Editing a nanobody against a DUF3783 domain-containing protein

Target, a DUF3783 domain-containing protein from Candidatus Epulonipiscium sp: MTFQKVDPMNNRPSEDPKVLLIYGYTNGELDSLISFLNMHNHEYILVSSEQTGLTLEELITQKSVQQDPVPIPLQRTIVISGYSQQELHMFLQNLKTLNVHRPIMATVTPTSKKWAFGNLVKELMLEHAQMSKQHPSLKKNN

Starting nanobody, numbered sequentially rather than by an antibody scheme: QVQLQESGGGLVQAGGSLRLSCAASGSVSPLSMMGWYRQAPGKQREFVAISQVGRTVYAGSVKGRFTISRDNAKNTVYLQMNSLEPEDTAVYYCNVFQRGKNYWGQGTQVTVSA

Structure prediction before any mutation:
Amino acid sequence: MTFQKVDPMNNRPSEDPKVLLIYGYTNGELDSLISFLNMHNHEYILVSSEQTGLTLEELITQKSVQQDPVPIPLQRTIVISGYSQQELHMFLQNLKTLNVHRPIMATVTPTSKKWAFGNLVKELMLEHAQMSKQHPSLKKNN
Amino acid sequence: QVQLQESGGGLVQAGGSLRLSCAASGSVSPLSMMGWYRQAPGKQREFVAISQVGRTVYAGSVKGRFTISRDNAKNTVYLQMNSLEPEDTAVYYCNVFQRGKNYWGQGTQVTVSA
């Protein structure tokens, strides 16, 4: 008996690889998140403080590039690459069951993939704190 | 256009205190992120503290010792640095982030002697 799985590639919003960029979780909270991601077969990249100067595209494609970091605080952040809307919805629903602090989140777009990771995190922090909506054409909440 | 000028750096013995100031001129939004960063010789510039509407955030290494405050009327951000340690020795830079852009000051030297 063969189980048919919906092909998530059919619903991807872009050509980008299917992967999660994870930043700002530490210690036991990070361990819990990683166990959850492994259990649900999500691919992920842990972004270090030394990598915040790399663009989303460079991180997603794992390019070996020398770039000074954009210094940022430890801010819980998940950047989502290559997920279909159905996959994103399921991920967000499953994530709600995990006892971790809520991240700020964004999806990769043709515009955002050119941003240095640290600058994107700063912009997301401003959006979270501000009433105004001066943000590049990033995907909204589903 | 934003221009930033830091002041208040200097030489201090371990355990001492300093207060840094950063005056911003030009068009600075009260909703911007203003903060402090530092760079020790031979190291990458690192985050120290930020102030934005409704929150302040500190690097773990300075939490409890440093306090950021912001005066929007004067477009000025301050960093009160207490219980200084030699590892706090660095050039301290003021930063404003707004509309996707970083604006940096020239930096002020802080040196903490044993």
């Amino acid at each position: 008996m063969t189980f048919q799985k919906v092909d998530p590639m059919n619903n991807r919003p872009s050509e980008d690889p299917k992967v999660l960029l994870i930043y700002g979780y530490t210690n036991g909270e990070l361990d819990s998140l990683i166990s959850f991601l492994n259990m649900h077969n999500h691919e992920y990249i842990l972004v270090s403080s030394e990598q915040t100067g790399l663009t989303l595209e460079e991180l997603i494609t794992q390019k070996s590039v020398q770039q000074d970091p954009v210094p940022i605080p430890l801010q819980r952040t998940i950047v989502i690459s290559g997920y279909s809307q159905q996959e994103l919805h399921m991920f967000l629903q499953n994530l709600k069951t995990l006892n971790v602090h809520r991240p700020i989140m964004a999806t990769v777009t043709p515009t955002s993939k050119k941003w240095a990771f640290g600058n994107l995190v700063k912009e997301l922090m401003l959006e979270h704190a501000q009433m105004s909506k001066q943000h590049p054409s990033l995907k909204k909440n589903n | 256009q934003v221009q930033l000028q830091e002041s208040g750096g200097g030489l201090v013995q371990a355990g001492g205190s300093l207060r840094l100031s950063c005056a911003a001129s030009g068009s600075v939004s009260p909703l911007s992120m203003m903060g402090w960063y530092r760079q020790a010789p031979g190291k990458q510039r690192e985050f120290v503290a930020i102030s934005q509407v409704g929150r302040t955030v500190y690097a773990g290494s300075v939490k409890g010792r440093f306090t950021i405050s912001r005066d929007n009327a004067k477009n000025t951000v301050y960093l009160q640095m207490n219980s200084l340690e030699p590892e706090d020795t660095a050039v301290y830079y003021c930063n404003v982030f707004q509309r996707g852009k970083n604006y940096w000051g020239q930096g002020t030297q802080v040196t903490v002697s044993a």

All structures and binding effects described here are computed predictions, not laboratory measurements.

1. The binder's I50, in CDR2, grazes target P73 and M125, while its F97, in CDR3, rests against target N119, K122, E123 and L126. Would I50->K with F97->Y help or hurt the interaction? Result: Hurt, according to the prediction, so the starting design stays. No reliable bound arrangement emerges. A charge beside nonpolar residues may be costly, but the added hydroxyl could also be responsible.

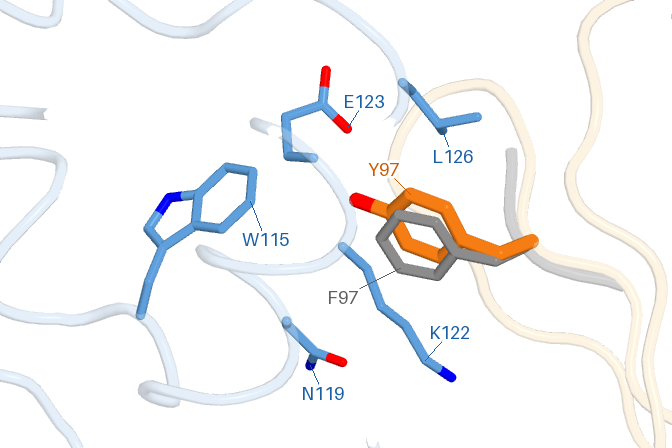
F97->Y overlaid on the earlier pose, with the old side chain gray, the new one orange, and target W115, N119, K122, E123 and L126 blue. Only one of the repeated predictions is pictured each time, with dashes for its possible hydrogen bonds; the text follows the consensus of the predictions, so the two can differ.

2. In the binder, V53 brushes target A129, G54 has no lasting contact, and F97 lies along the target helix around K122. True or false: V53->P, G54->D and F97->W together weaken binding. Result: False, predicted binding becomes much stronger, and all three edits are kept. P53 and D54 both meet target A129. W97 sits against target W115, N119, K122 and E123 and hydrogen-bonds to E123, although binder Y37 loses its hydrogen bond to target K122. The indole's broader surface and NH donor plausibly help, and proline may stiffen CDR2, but their contributions cannot be separated.

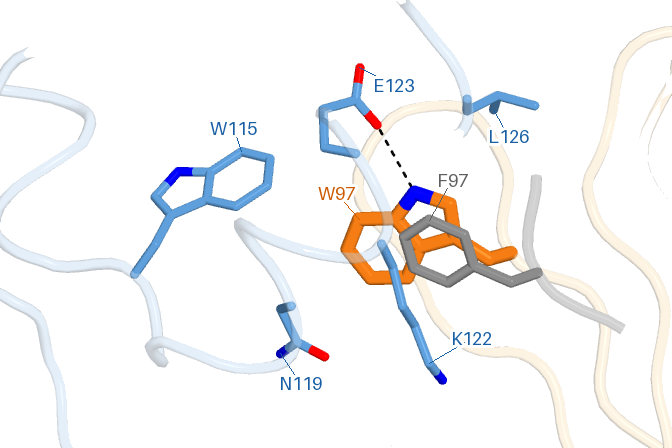
F97->W beside target W115, N119, K122, E123 and L126.

3. Binder S29, in CDR1, makes no consistent contact, and binder G100 only skims target W115 and E123. What is the expected outcome of S29->D with G100->H? Result: Probably improved binding, making this variant the best design so far. H100 leans on target W115 and E123, with a hydrogen bond to E123 that later models do not retain. D29 still has no regular partner, so histidine is the likelier contributor, though it is not tested alone.

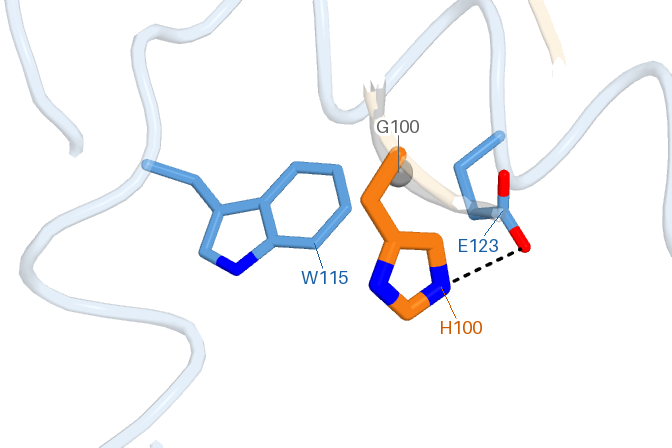
G100->H beside target W115 and E123.

4. Binder P53 now nestles against target L126 and A129. What happens to affinity when P53->R is introduced? Result: Predicted affinity falls sharply, and proline stays. The binder can no longer be placed with confidence. A long, charged side chain probably suits this nonpolar patch poorly, and the loop also loses proline's rigidity.

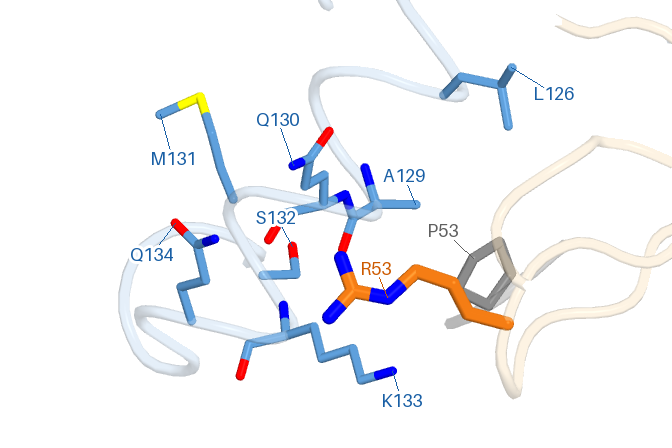
P53->R overlaid on the earlier pose, near target L126, A129, Q130 and K133.

5. Binder I50 lightly touches target P73 and M125, while binder W97 spans target W115, N119, K122 and E123. How does binding shift, if at all, with I50->Y and W97->E? Result: It shifts far downward in the prediction, and neither edit is kept. The binder docks differently, with Y50 against target K114 and E97 hydrogen-bonded to target T111 and W115. Replacing a broad ring with an acid near target E123 may undermine the original fit, as may the bulkier tyrosine.

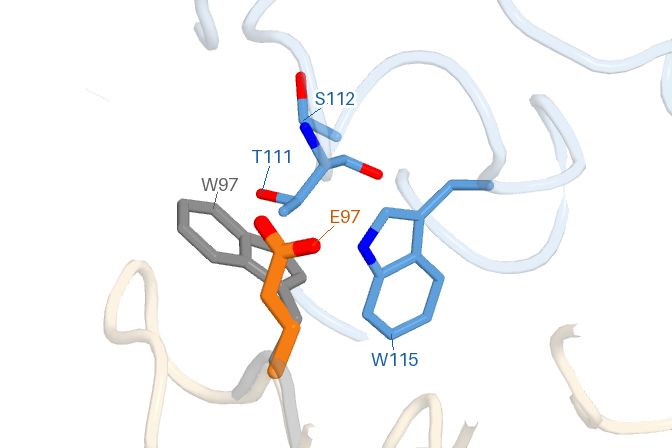
W97->E near target T111, S112 and W115, with the earlier binder overlaid on the variant's pose.

6. Binder L31 touches target K133, and binder Q52 and D54 touch target A129, with Q52 also hydrogen-bonding to the backbone of target M125. How would you characterise the impact of L31->I, Q52->N and D54->T on the bound state? Result: The modelled bound state is greatly destabilised, and the edits are dropped. Asparagine may be too short to reach the target backbone, but there is no dependable structure to show which edit matters.

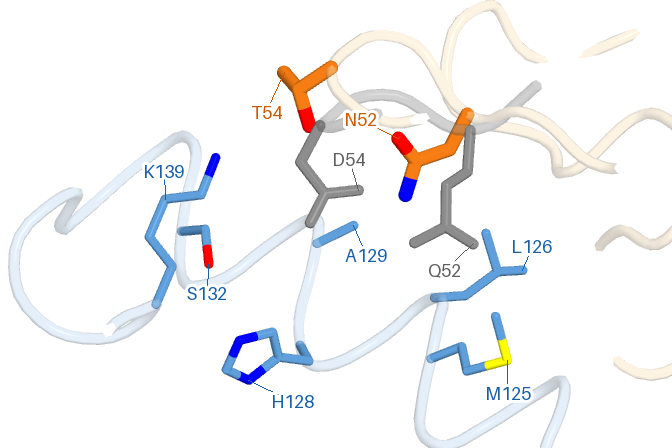
D54->T and Q52->N overlaid on the earlier pose, near target M125, L126, A129 and S132.

7. Binder Q52 thus keeps its contacts with target M125 and A129. Would Q52->G alone help or hurt? Result: It is predicted to hurt badly, so glutamine remains. G52 holds no lasting contact with the target, suggesting that this position needs a side chain that reaches the helix. Glycine may also loosen the loop.

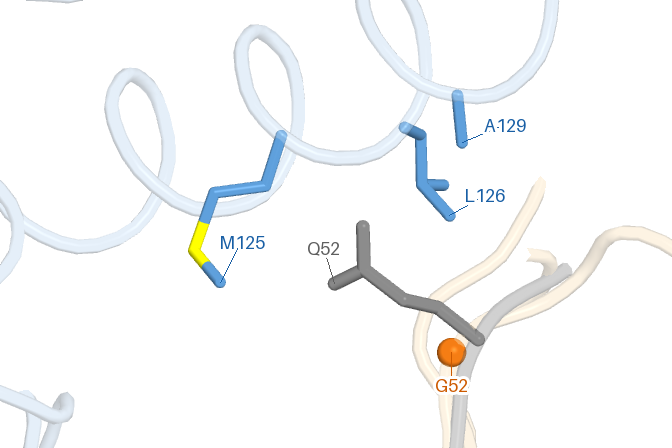
Q52->G beside target M125, L126 and A129.

8. Binder D54 rests on target A129, and binder N102 hydrogen-bonds to target N119 and K122. True or false: D54->S with N102->W makes a weaker binder. Result: True, it is predicted to be far weaker, and the variant is set aside. Its placement on the target is uncertain. Tryptophan cannot reproduce the small amide's pairing of donor and acceptor, which is a plausible cause, although the serine may contribute.

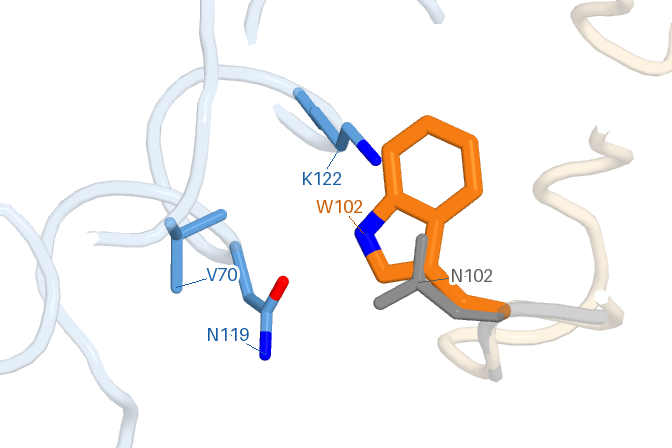
N102->W overlaid on the earlier pose, near target V70, N119 and K122.

9. Return to binder Q52, whose neutral side chain meets target A129 and the M125 backbone. What outcome should we expect from Q52->K? Result: Probably much diminished binding, so lysine is not adopted. No convincing complex forms in the model. Lysine has the length to reach, so the likely difficulty is its charge among the target's nonpolar side chains.

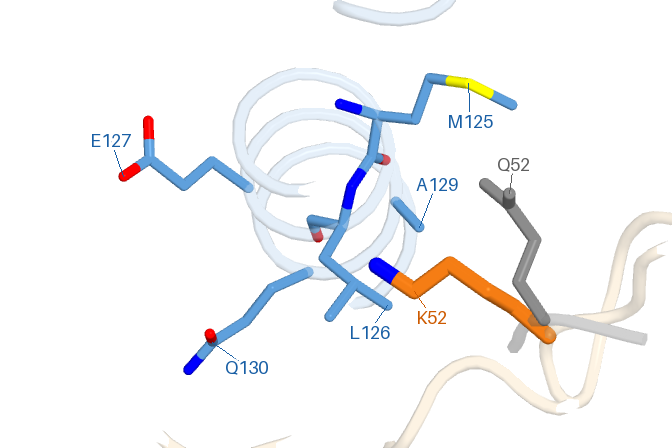
Q52->K overlaid on the earlier pose, near target M125, L126 and A129.

10. Binder P53 contacts target L126 and A129, binder N95 grazes target K122, and binder N102 hydrogen-bonds to target N119 and K122. What happens to affinity with P53->F, N95->L and N102->D? Result: Computed affinity drops steeply, leaving the best design so far unchanged. No trustworthy pose is available to explain it. Crowding by phenylalanine or altered hydrogen bonding could outweigh any attraction between aspartate and target K122.

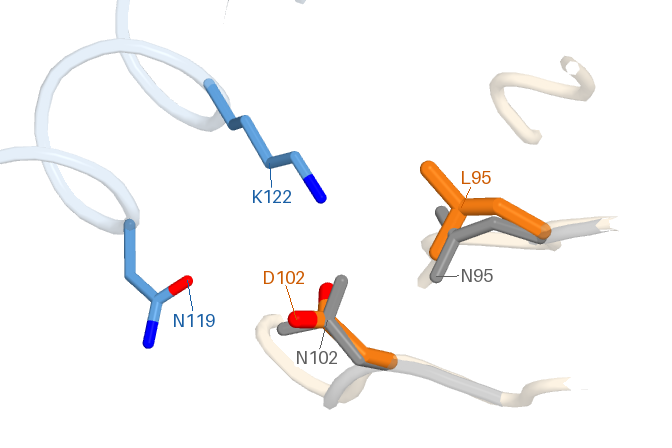
N102->D and N95->L overlaid on the earlier pose, near target N119 and K122.

11. Binder Q52 still touches target A129 and donates a hydrogen bond to the M125 backbone. Can you tell how binding shifts, if at all, with Q52->L? Result: Predicted binding shifts upward, and leucine is carried forward. L52 fits against target M125, L126 and A129. Elsewhere, binder L31 gains contact with target Q130, and binder R55 loses its hydrogen bond to target Q75. Burying this nonpolar patch apparently more than repays the lost hydrogen bonds.

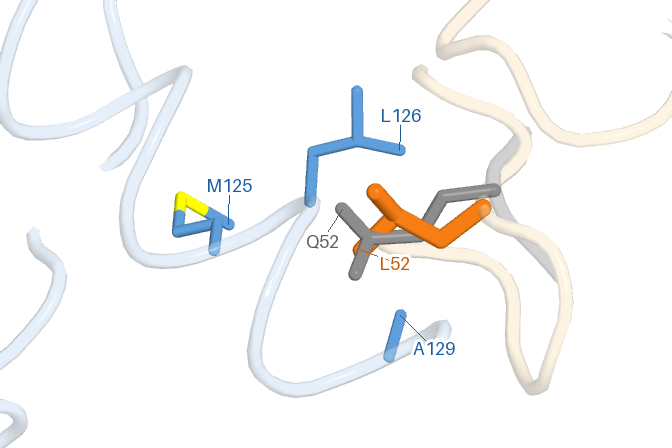
Q52->L beside target M125, L126 and A129.

12. Binder L52 now covers target M125, L126 and A129. What does L52->F do to the bound state? Result: The bound state is strongly destabilised in the prediction, and leucine stays. F52 touches the same three residues, so the contacts alone do not explain the loss. Perhaps the larger, rigid ring fits less comfortably.

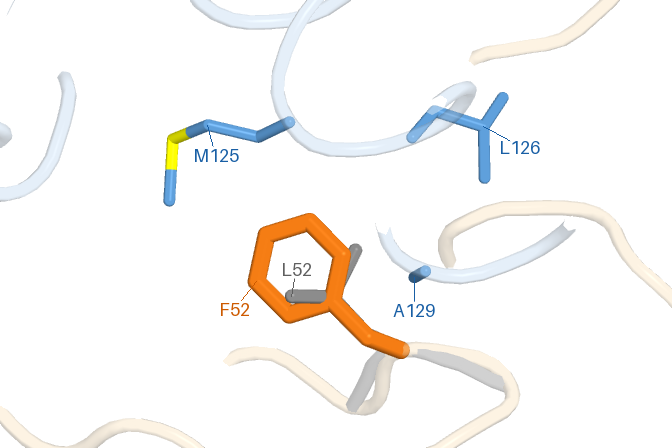
L52->F beside target M125, L126 and A129.

13. Binder Y58 has no regular target partner, while binder W97 and H100 both contact target W115 and E123, with W97 also reaching N119 and K122. Would Y58->L, W97->F and H100->P help or hurt? Result: Hurt, by a large predicted margin, and none is kept. F97 touches target K122, E123 and L126 but makes no hydrogen bond, P100 retains only target W115, and L58 stays out of contact. A new salt bridge from binder R99 to target E123 does not compensate. Poorer coverage of target W115 may matter, as may changes in loop shape.

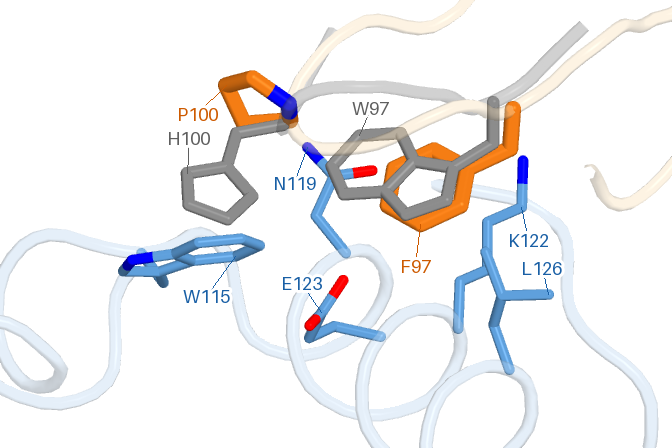
W97->F and H100->P beside target W115, N119, K122, E123 and L126.

14. Binder R55 now only brushes target Q75, M125, H128 and A129. True or false: R55->T weakens binding. Result: False; predicted binding hardly moves, and the best design so far keeps arginine. T55 makes no persistent contact, which suggests that the arginine's glancing contacts are worth little.

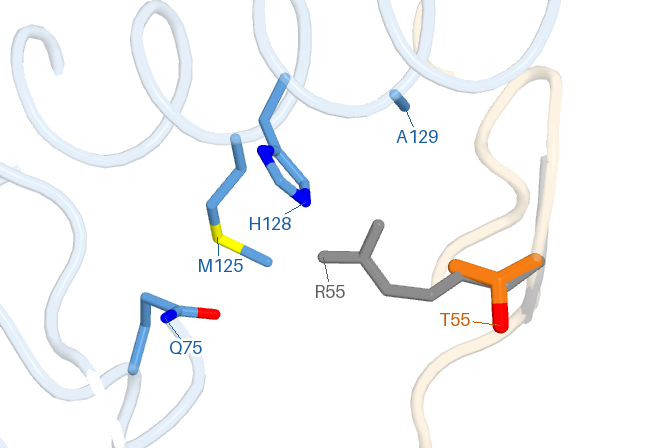
R55->T beside target Q75, M125, H128 and A129.

15. Binder W97 and H100 cover target W115 and E123, and binder N102 hydrogen-bonds to target N119 and K122. What is the expected outcome of W97->E, H100->L and N102->D? Result: Probably far poorer binding, so the variant is discarded. The binder adopts another pose, with E97 and D102 forming salt bridges to target K133, and L100 against target L74, Q75 and R76. These new contacts seem a poor exchange for the aromatic packing and hydrogen bonds they replace.

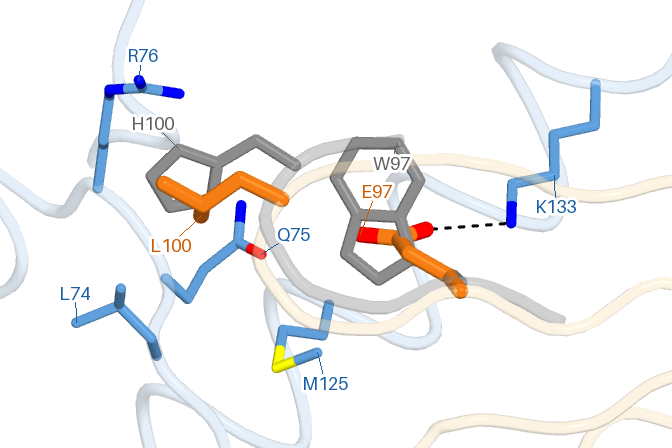
W97->E and H100->L near target L74, Q75, R76 and K133, with the earlier binder overlaid on the variant's pose.

16. Binder R55 skims the target around H128, while binder W97 lies against target W115, N119 and K122 and hydrogen-bonds to E123. What happens to affinity with R55->I and W97->F? Result: Modelled affinity falls, and neither edit is kept. I55 finds no steady partner, and F97 reaches only target K122 and E123. Binder Y37 regains its hydrogen bond to target K122, but binder P53 loses touch with target L126. Since position 55 tolerates threonine, losing the indole is the likelier cause, though isoleucine is not tested separately.

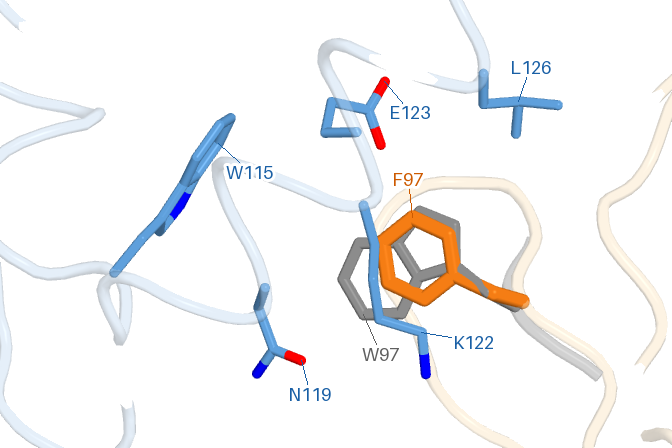
W97->F beside target W115, N119, K122, E123 and L126.

The best design overall is variant 11, which carries S29->D, Q52->L, V53->P, G54->D, F97->W and G100->H. Its interface is modelled with confidence, and it is predicted to bind far better than the starting nanobody.

Final sequence: QVQLQESGGGLVQAGGSLRLSCAASGSVDPLSMMGWYRQAPGKQREFVAISLPDRTVYAGSVKGRFTISRDNAKNTVYLQMNSLEPEDTAVYYCNVWQRHKNYWGQGTQVTVSA

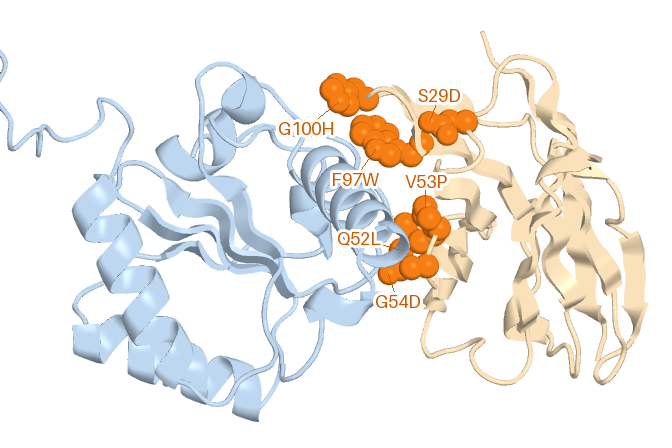
The whole final complex, with the target pale blue, the binder pale orange, and side chains that differ from the start as orange spheres.

What, then, does this target want? Against target M125, L126 and A129, the predictions favor a medium-sized, uncharged side chain at binder position 52, with leucine ahead of glutamine, and a compact proline at 53. Binder D54 borders this patch at target A129 and S132, though its own contribution is untested, and position 55 tolerates threonine.

Around target W115, N119, K122 and E123, the predictions favor aromatic residues able to donate hydrogen bonds, W97 and H100, alongside the small amides N95 and N102. These CDR3 preferences all rest on combined edits. The remaining contacts come from original residues: binder L31 and M33 meet the same helix, while binder Y37, Q44, R45, F47 and V57 hold the target loop from P69 to P73.

The predictions disfavor glycine, lysine or phenylalanine at binder position 52 and arginine at 53. With less certainty about the individual edits, they also disfavor lysine or tyrosine at 50, glutamate or a smaller ring at 97, and replacing H100 or N102, even when new salt bridges appear.